Target, the wheat-group (Triticinae) heat shock protein STI, possibly a single domain of it: MEIKQLEDDNFVKERVSDLKRQADEAFKKQGYLNASVLYTQALKMDNFDAKLLSNRSLCWLRMGDGQRAFDDAAKCKRLRPKWAKAHYRQGAALMFMKEYMLRIPHSRVV

Starting nanobody: QVQLQESGGGLVQAGGSLRLSCAASGSISSSDFMGWYRQAPGKQREFVAISASGDTFYAGSVKGRFTISRDNAKNTVYLQMNSLEPEDTAVYYCNVFKGGTAYWGQGTQVTVSA

Modelled complex:
């Protein structure tokens, strides 16, 4: 019983580490969608990893999805409110969104 | 599709207060952006305030005087404007960003007399 529990815990840790490594490799090759999927899979197994959220936030921003980038950064900031990178990620996503909304044509209403 | 209806604009003397409201049709999640922009005559539309994912942000010119809040159950965003100055005179636009699309209201006029 105890040995099986330790083996299950090690399996989860190894799987998360492998997913993080694969995501980082995909990111280096500018495969931001693939990286985001792999970070998402790792986050399902470790829901409260601020570094995974920070990395996925950047993937979203590189793909032009400022909304998802902001949401991940906000979650990251709530987990580590004193971590400078969390604030940087949220600020970058906010600046992206502020510019994006100003560039979108104003909806015409008669 | 999201339709936005602003209300609460009007004429007020400098130092006064107004509260703007914007009701959105359809479901708005906490991670969707709801906010306010404004456009003074002859100027570009500018950011005022935004609420998303439980956080709020303000333009420097309104920080400390304006407060954004939202009621997610009513899909409504508010802008409490205190200590109004003539420079705050503009058309104020409600904005929602959801599902990759920005939605804008018709705008409500705010006029601050000296």

The site was mostly helical, running from the target's Gly66, Gln67 and Phe70 through Gln90 to a largely hydrophobic stretch between Leu94 and Leu102, followed by a loop at Ile104 to His106. The nanobody met it with its three CDR loops and part of its framework. None of these binders was made or assayed, so every structure and binding effect here is a prediction.

Numbering is sequential along each chain and follows no antibody scheme. Replaced residues always belong to the binder, and the residues they touch belong to the target.

The first trial put methionine in place of Phe97, a CDR3 residue that packed against the target's Gln67, Met97, Tyr100 and Met101. The modelled interaction got much weaker, and no reliable pose emerged. A flexible chain probably could not fill this patch as a flat ring did.

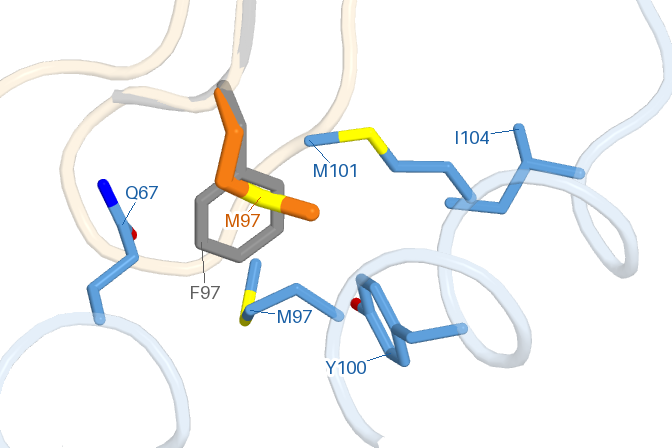
Methionine (orange) in place of Phe97 (gray), with the target's Gln67, Met97, Tyr100 and Met101 in blue. In every panel, a dashed line is a polar contact in that particular model; the text goes by what most predictions agree on, which may be fewer bonds.

The next trial combined threonine in place of Phe57, threonine in place of Asn95, glycine in place of Lys98 and methionine in place of Ala102. Phe57, in CDR2, had rested on Phe70, Gln90 and Leu94, while the three CDR3 residues only grazed the target. The set was computed to be highly unfavorable, leaving the binder's placement uncertain. Losing the ring may have mattered, but no replacement was isolated.

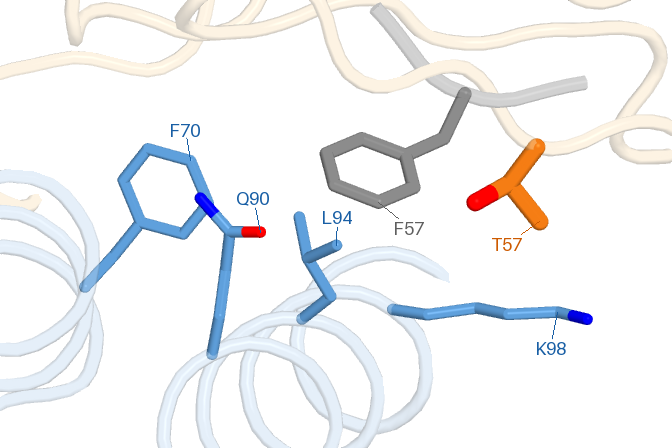
Threonine in place of Phe57, near the target's Phe70, Gln90 and Leu94.

Tyrosine was then tried in place of Asn95, which brushed Met101. The score was about level, and the starting design was kept. The binder adopted a different pose, with the tyrosine hydrogen-bonded to the target's Asn34, so this said little about the original site.

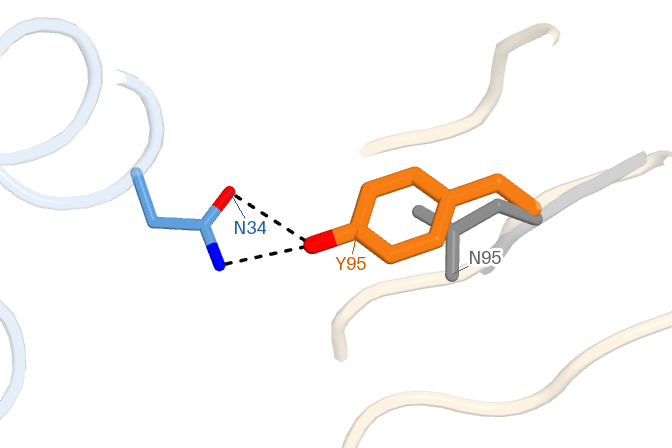
Tyrosine in place of Asn95 beside the target's Asn34, with the old binder laid onto the new pose.

Valine in place of Ile50 shortened a CDR2 side chain that lightly touched Leu94 and Met101. The variant was far inferior by the score and had no dependable pose. Such light contacts hardly explain this, though the extra carbon may have helped seat the binder.

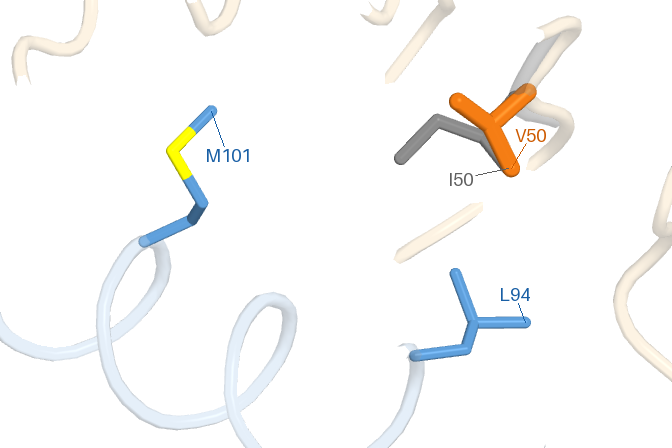
Valine in place of Ile50, near the target's Leu94 and Met101.

In CDR1, Phe33 lay against Gln67, Phe70 and Met97. With isoleucine in its place, the modelled interaction weakened sharply and the complex could not be placed with confidence. Hydrophobicity alone was apparently insufficient without the ring's breadth.

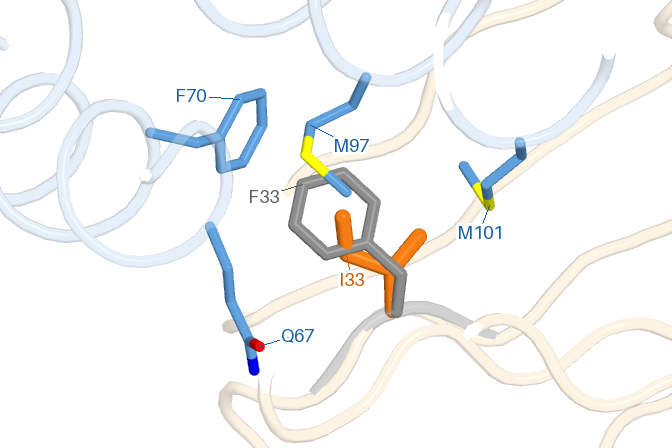
Isoleucine in place of Phe33, overlaid on the earlier pose near the target's Gln67, Phe70 and Met97.

Another trial brought glycine in place of Ser53, glutamate in place of Gly54, threonine in place of Asp55 and aspartate in place of Ala102. In CDR2, Ser53 had touched Phe70 and hydrogen-bonded to Asp71 and Arg78, Gly54 had no lasting contact, and Asp55 had a salt bridge to Lys77 and a hydrogen bond to Gln90. Ala102 skimmed Met101 and Ile104. The combination was computed to be very unfavorable, with no settled pose. New charges beside hydrophobic surface were one possible cause.

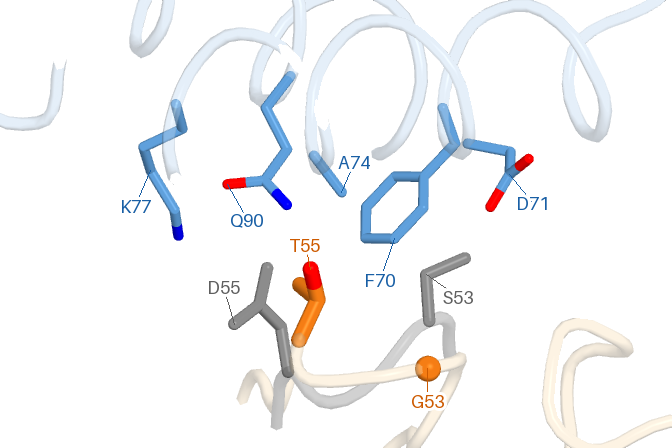
Glycine in place of Ser53 and threonine in place of Asp55, overlaid on the earlier pose near the target's Phe70, Asp71, Lys77 and Gln90.

Tyrosine in place of Ser31, tryptophan in place of Ser53, serine in place of Asp55 and glutamate in place of Phe97 came together. Ser31, in CDR1, had touched Asp71 and bonded to Gln67 through its backbone, and the others held the contacts already described. This variant was greatly inferior by the score and lacked a credible pose. A carboxylate among the target's methionines was a plausible but unisolated cause.

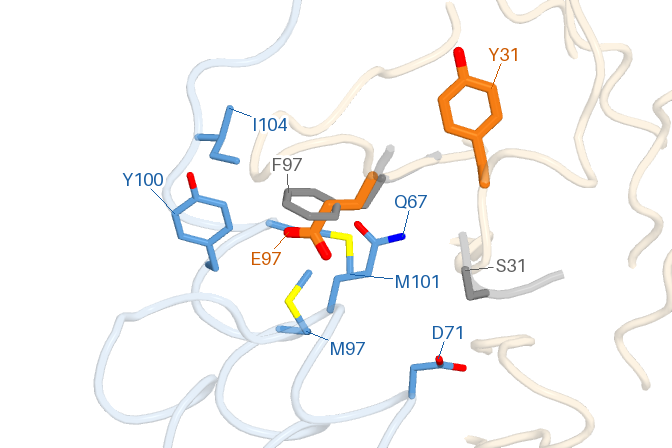
Glutamate in place of Phe97 and tyrosine in place of Ser31, overlaid on the earlier pose near the target's Gln67, Asp71, Met97 and Met101.

Leucine in place of Phe33 offered another aliphatic shape to Gln67, Phe70 and Met97. The modelled interaction again became far weaker, with no reliable placement. That both isomers lost suggested the missing ring mattered more than the branching.

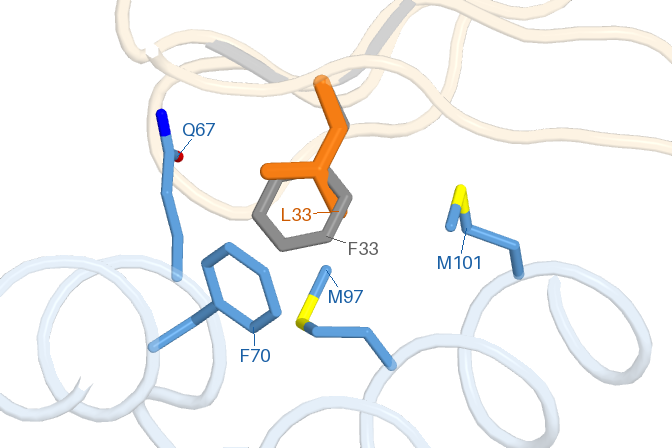
Leucine in place of Phe33, overlaid on the earlier pose near the target's Gln67, Phe70 and Met97.

Tyrosine went in place of Asp55, the partner of Lys77 and Gln90. It was computed to be strongly unfavorable, and no clear pose was found. The bulky ring may have crowded CDR2 against the target, although this trial could not separate size from loss of charge.

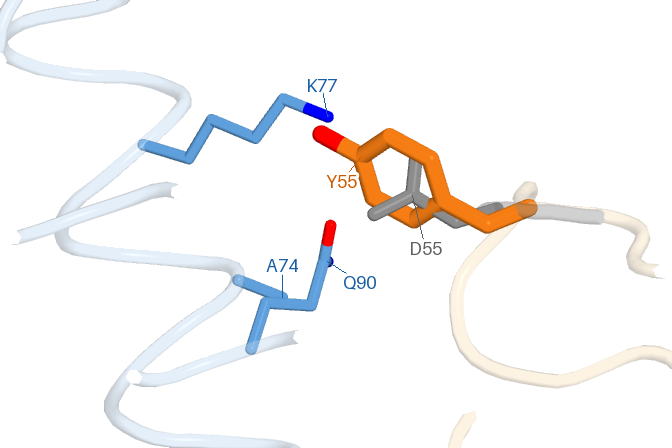
Tyrosine in place of Asp55, near the target's Lys77 and Gln90.

The following trial used tyrosine in place of Phe33, tyrosine in place of Ser53, methionine in place of Phe97 and valine in place of Ala102. These positions spanned the site from Phe70 and Asp71 to Met101 and Ile104. The result was far inferior by the score, its pose unresolved. Methionine at 97 had done as badly alone, so the other replacements could not be judged.

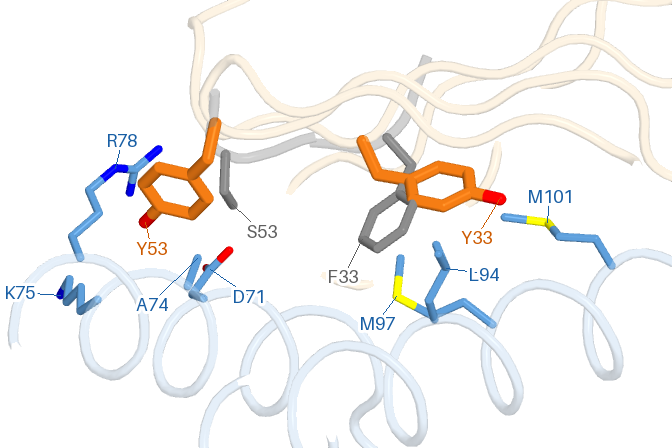
Tyrosines in place of Ser53 and Phe33, near the target's Asp71, Arg78, Leu94 and Met97.

Next came glycine in place of Ser53, alanine in place of Asp55, serine in place of Gly99 and glycine in place of Tyr103. The first two carried CDR2's polar bonds to Asp71, Lys77, Arg78 and Gln90. In CDR3, Gly99 grazed Gln67 and Tyr103 had no steady partner. The modelled interaction got much stronger, and this became the best design so far, with all four replacements carried forward.

The pose shifted. Ala55 packed on Phe70 and Gln90, Gly53 only brushed Phe70, and neither new CDR3 residue made a steady contact. The binder's Phe33 and Ile50 now packed on Leu94, and its Tyr37 left Met101 and hydrogen-bonded to the backbone of the target's Lys98. CDR1 lost its bonds to Gln67. A trimmer CDR2 may have let the hydrophobic faces settle together, but no single replacement could be credited.

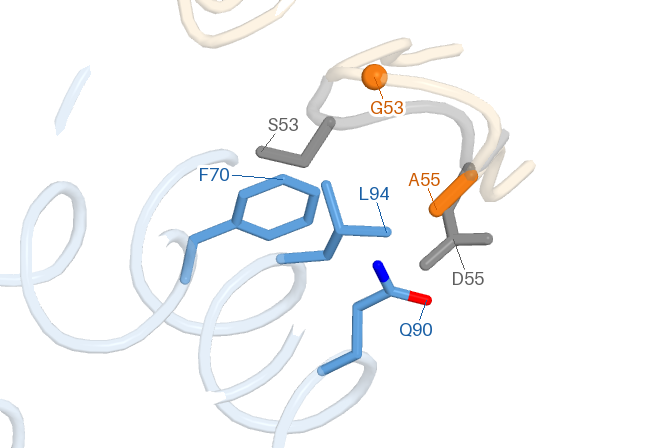
Alanine in place of Asp55 and glycine in place of Ser53 near the target's Phe70, Gln90 and Leu94, with the old binder laid onto the new pose.

That design received isoleucine in place of Ser31, valine in place of Ala55, tyrosine in place of Phe57 and serine in place of Gly100. Ser31 now skimmed Gln67 and Asp71, Ala55 sat on Phe70 and Gln90, Phe57 lay on Leu94, Met95 and Lys98, and Gly100 had no stable contact. The set was computed to be highly unfavorable and gave no trustworthy pose. Crowding at 55 was one possibility.

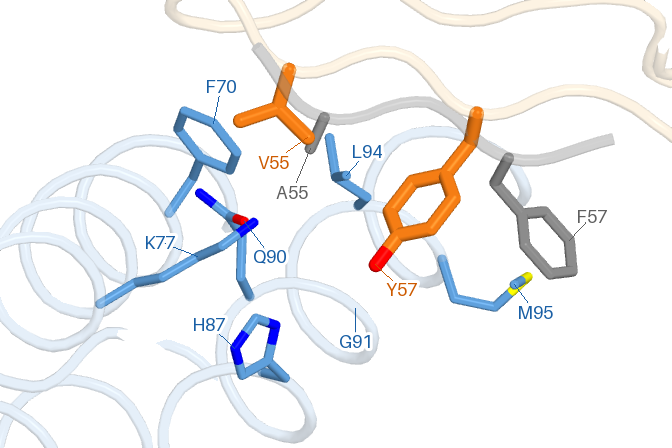
Tyrosine in place of Phe57 and valine in place of Ala55, near the target's Phe70, Gln90, Leu94 and Met95.

Threonine was tried in place of Ile50, by now packed against the target's Leu94, Met97 and Lys98. The modelled interaction weakened greatly and the pose became uncertain. Taken with the valine result, this suggested a need for isoleucine's full nonpolar reach.

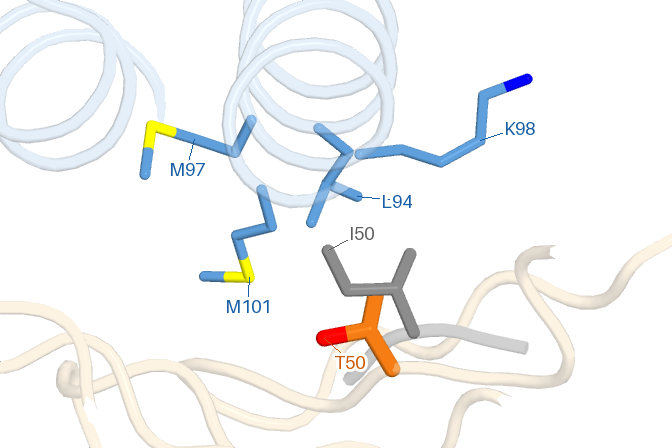
Threonine in place of Ile50, near the target's Leu94, Met97 and Lys98.

Tyrosine in place of Phe57 was also tried alone, over Leu94, Met95 and Lys98. The score was essentially unchanged, and phenylalanine stayed. The tyrosine kept the same partners, so its hydroxyl seemed tolerated and was unlikely by itself to explain the earlier combined loss.

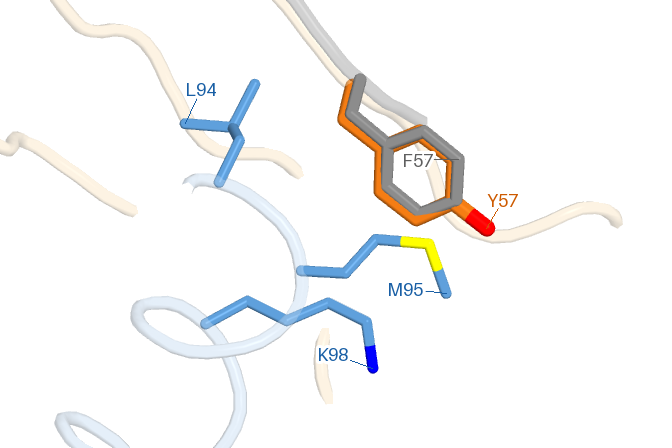
Tyrosine in place of Phe57, against the target's Leu94, Met95 and Lys98.

Valine in place of Ala52 enlarged a CDR2 residue resting on Phe70. It was computed to be unfavorable. The valine still touched Phe70, but the binder's Phe33 lost Leu94, as though the added bulk held the surfaces apart.

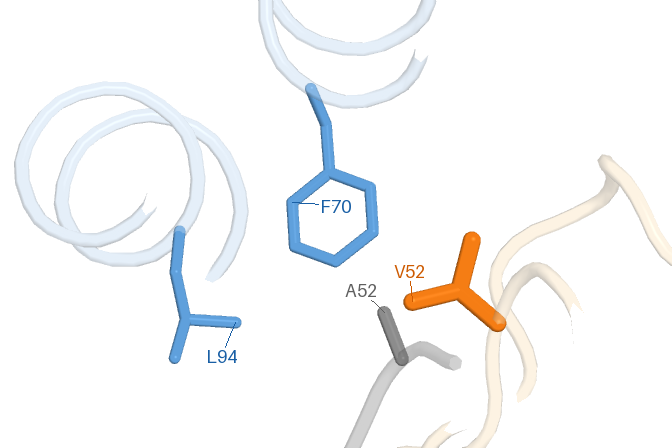
Valine in place of Ala52, near the target's Phe70 and Leu94.

Tyrosine went in place of Asp32, a CDR1 residue left without a steady target contact. The variant was superior by the score and became the best design so far. The tyrosine made no lasting contact either, but the binder's Tyr37 regained Met101 and its Ser99 backbone bonded to Gln67. The benefit was presumably indirect, through loop shape or removal of charge.

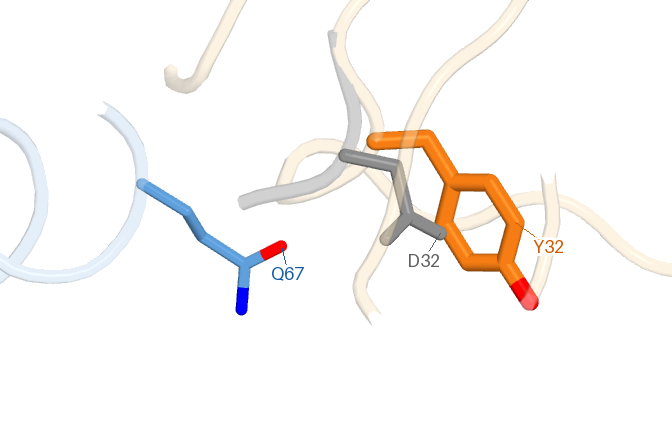
Tyrosine in place of Asp32, with the target's Gln67.

Arginine in place of Phe33 altered a residue now touching Gln67, Phe70, Leu94, Met97 and Met101. The modelled interaction became far weaker, with no convincing pose. Once more the ring was gone, and burying a charge probably added to the cost.

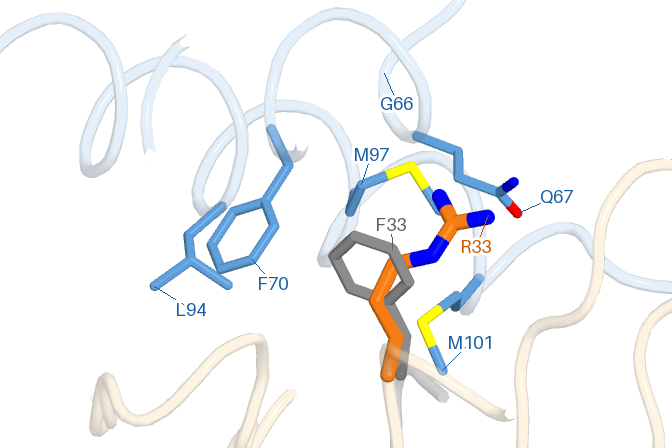
Arginine in place of Phe33, overlaid on the earlier pose near the target's Phe70, Leu94, Met97 and Met101.

Leucine was put in place of Ala102, which packed on Ile104. This was inferior by the score. The leucine kept that contact and the binder's Phe57 picked up Leu94, but its Phe97 lost Gln67 and its Trp104 stopped packing on Ile104. The larger side chain may have displaced these neighbors.

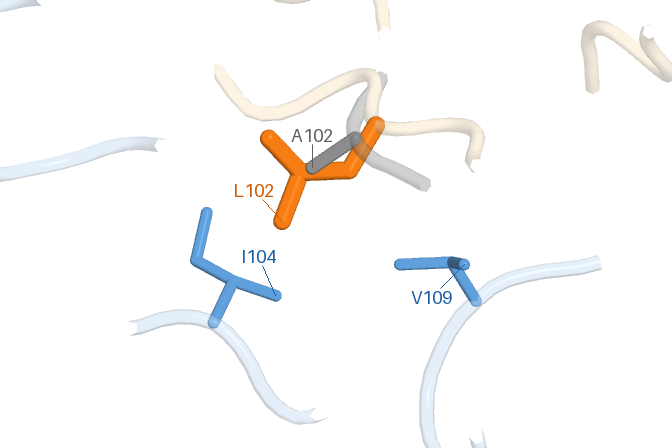
Leucine in place of Ala102, near the target's Ile104 and Val109.

The best design overall carried Tyr32, Gly53, Ala55, Ser99 and Gly103. It had a confidently predicted interface and was far superior to the start by the score.

Final nanobody: QVQLQESGGGLVQAGGSLRLSCAASGSISSSYFMGWYRQAPGKQREFVAISAGGATFYAGSVKGRFTISRDNAKNTVYLQMNSLEPEDTAVYYCNVFKSGTAGWGQGTQVTVSA

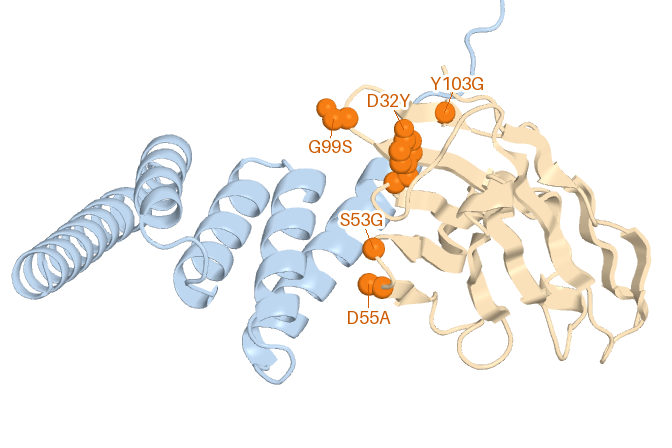
The final complex, with the target in pale blue, the binder in pale orange and the side chains that differ from the start as orange spheres.

Overall, the predictions favored a close hydrophobic fit. It rested on phenylalanines at binder positions 33 and 97 over the target's Gln67, Met97 and Met101, and on isoleucine at 50 against Leu94, Met97 and Lys98. Either phenylalanine or tyrosine served at 57. The binder's framework residues Tyr37, Arg45, Phe47 and Trp104 covered the target from Lys98 to His106, though they were never varied.

Small residues were favored around that core: alanine at 52 beside Phe70, alanine at 102 beside Ile104 and, as part of a combined change, glycine at 53 and alanine at 55. Tyrosine was preferred to aspartate at 32, and the starting salt bridge to Lys77 was dispensable. The predictions argued against removing the rings at 33 or 97, shortening Ile50, putting charge in the hydrophobic center, or adding bulk at 52, 55 or 102.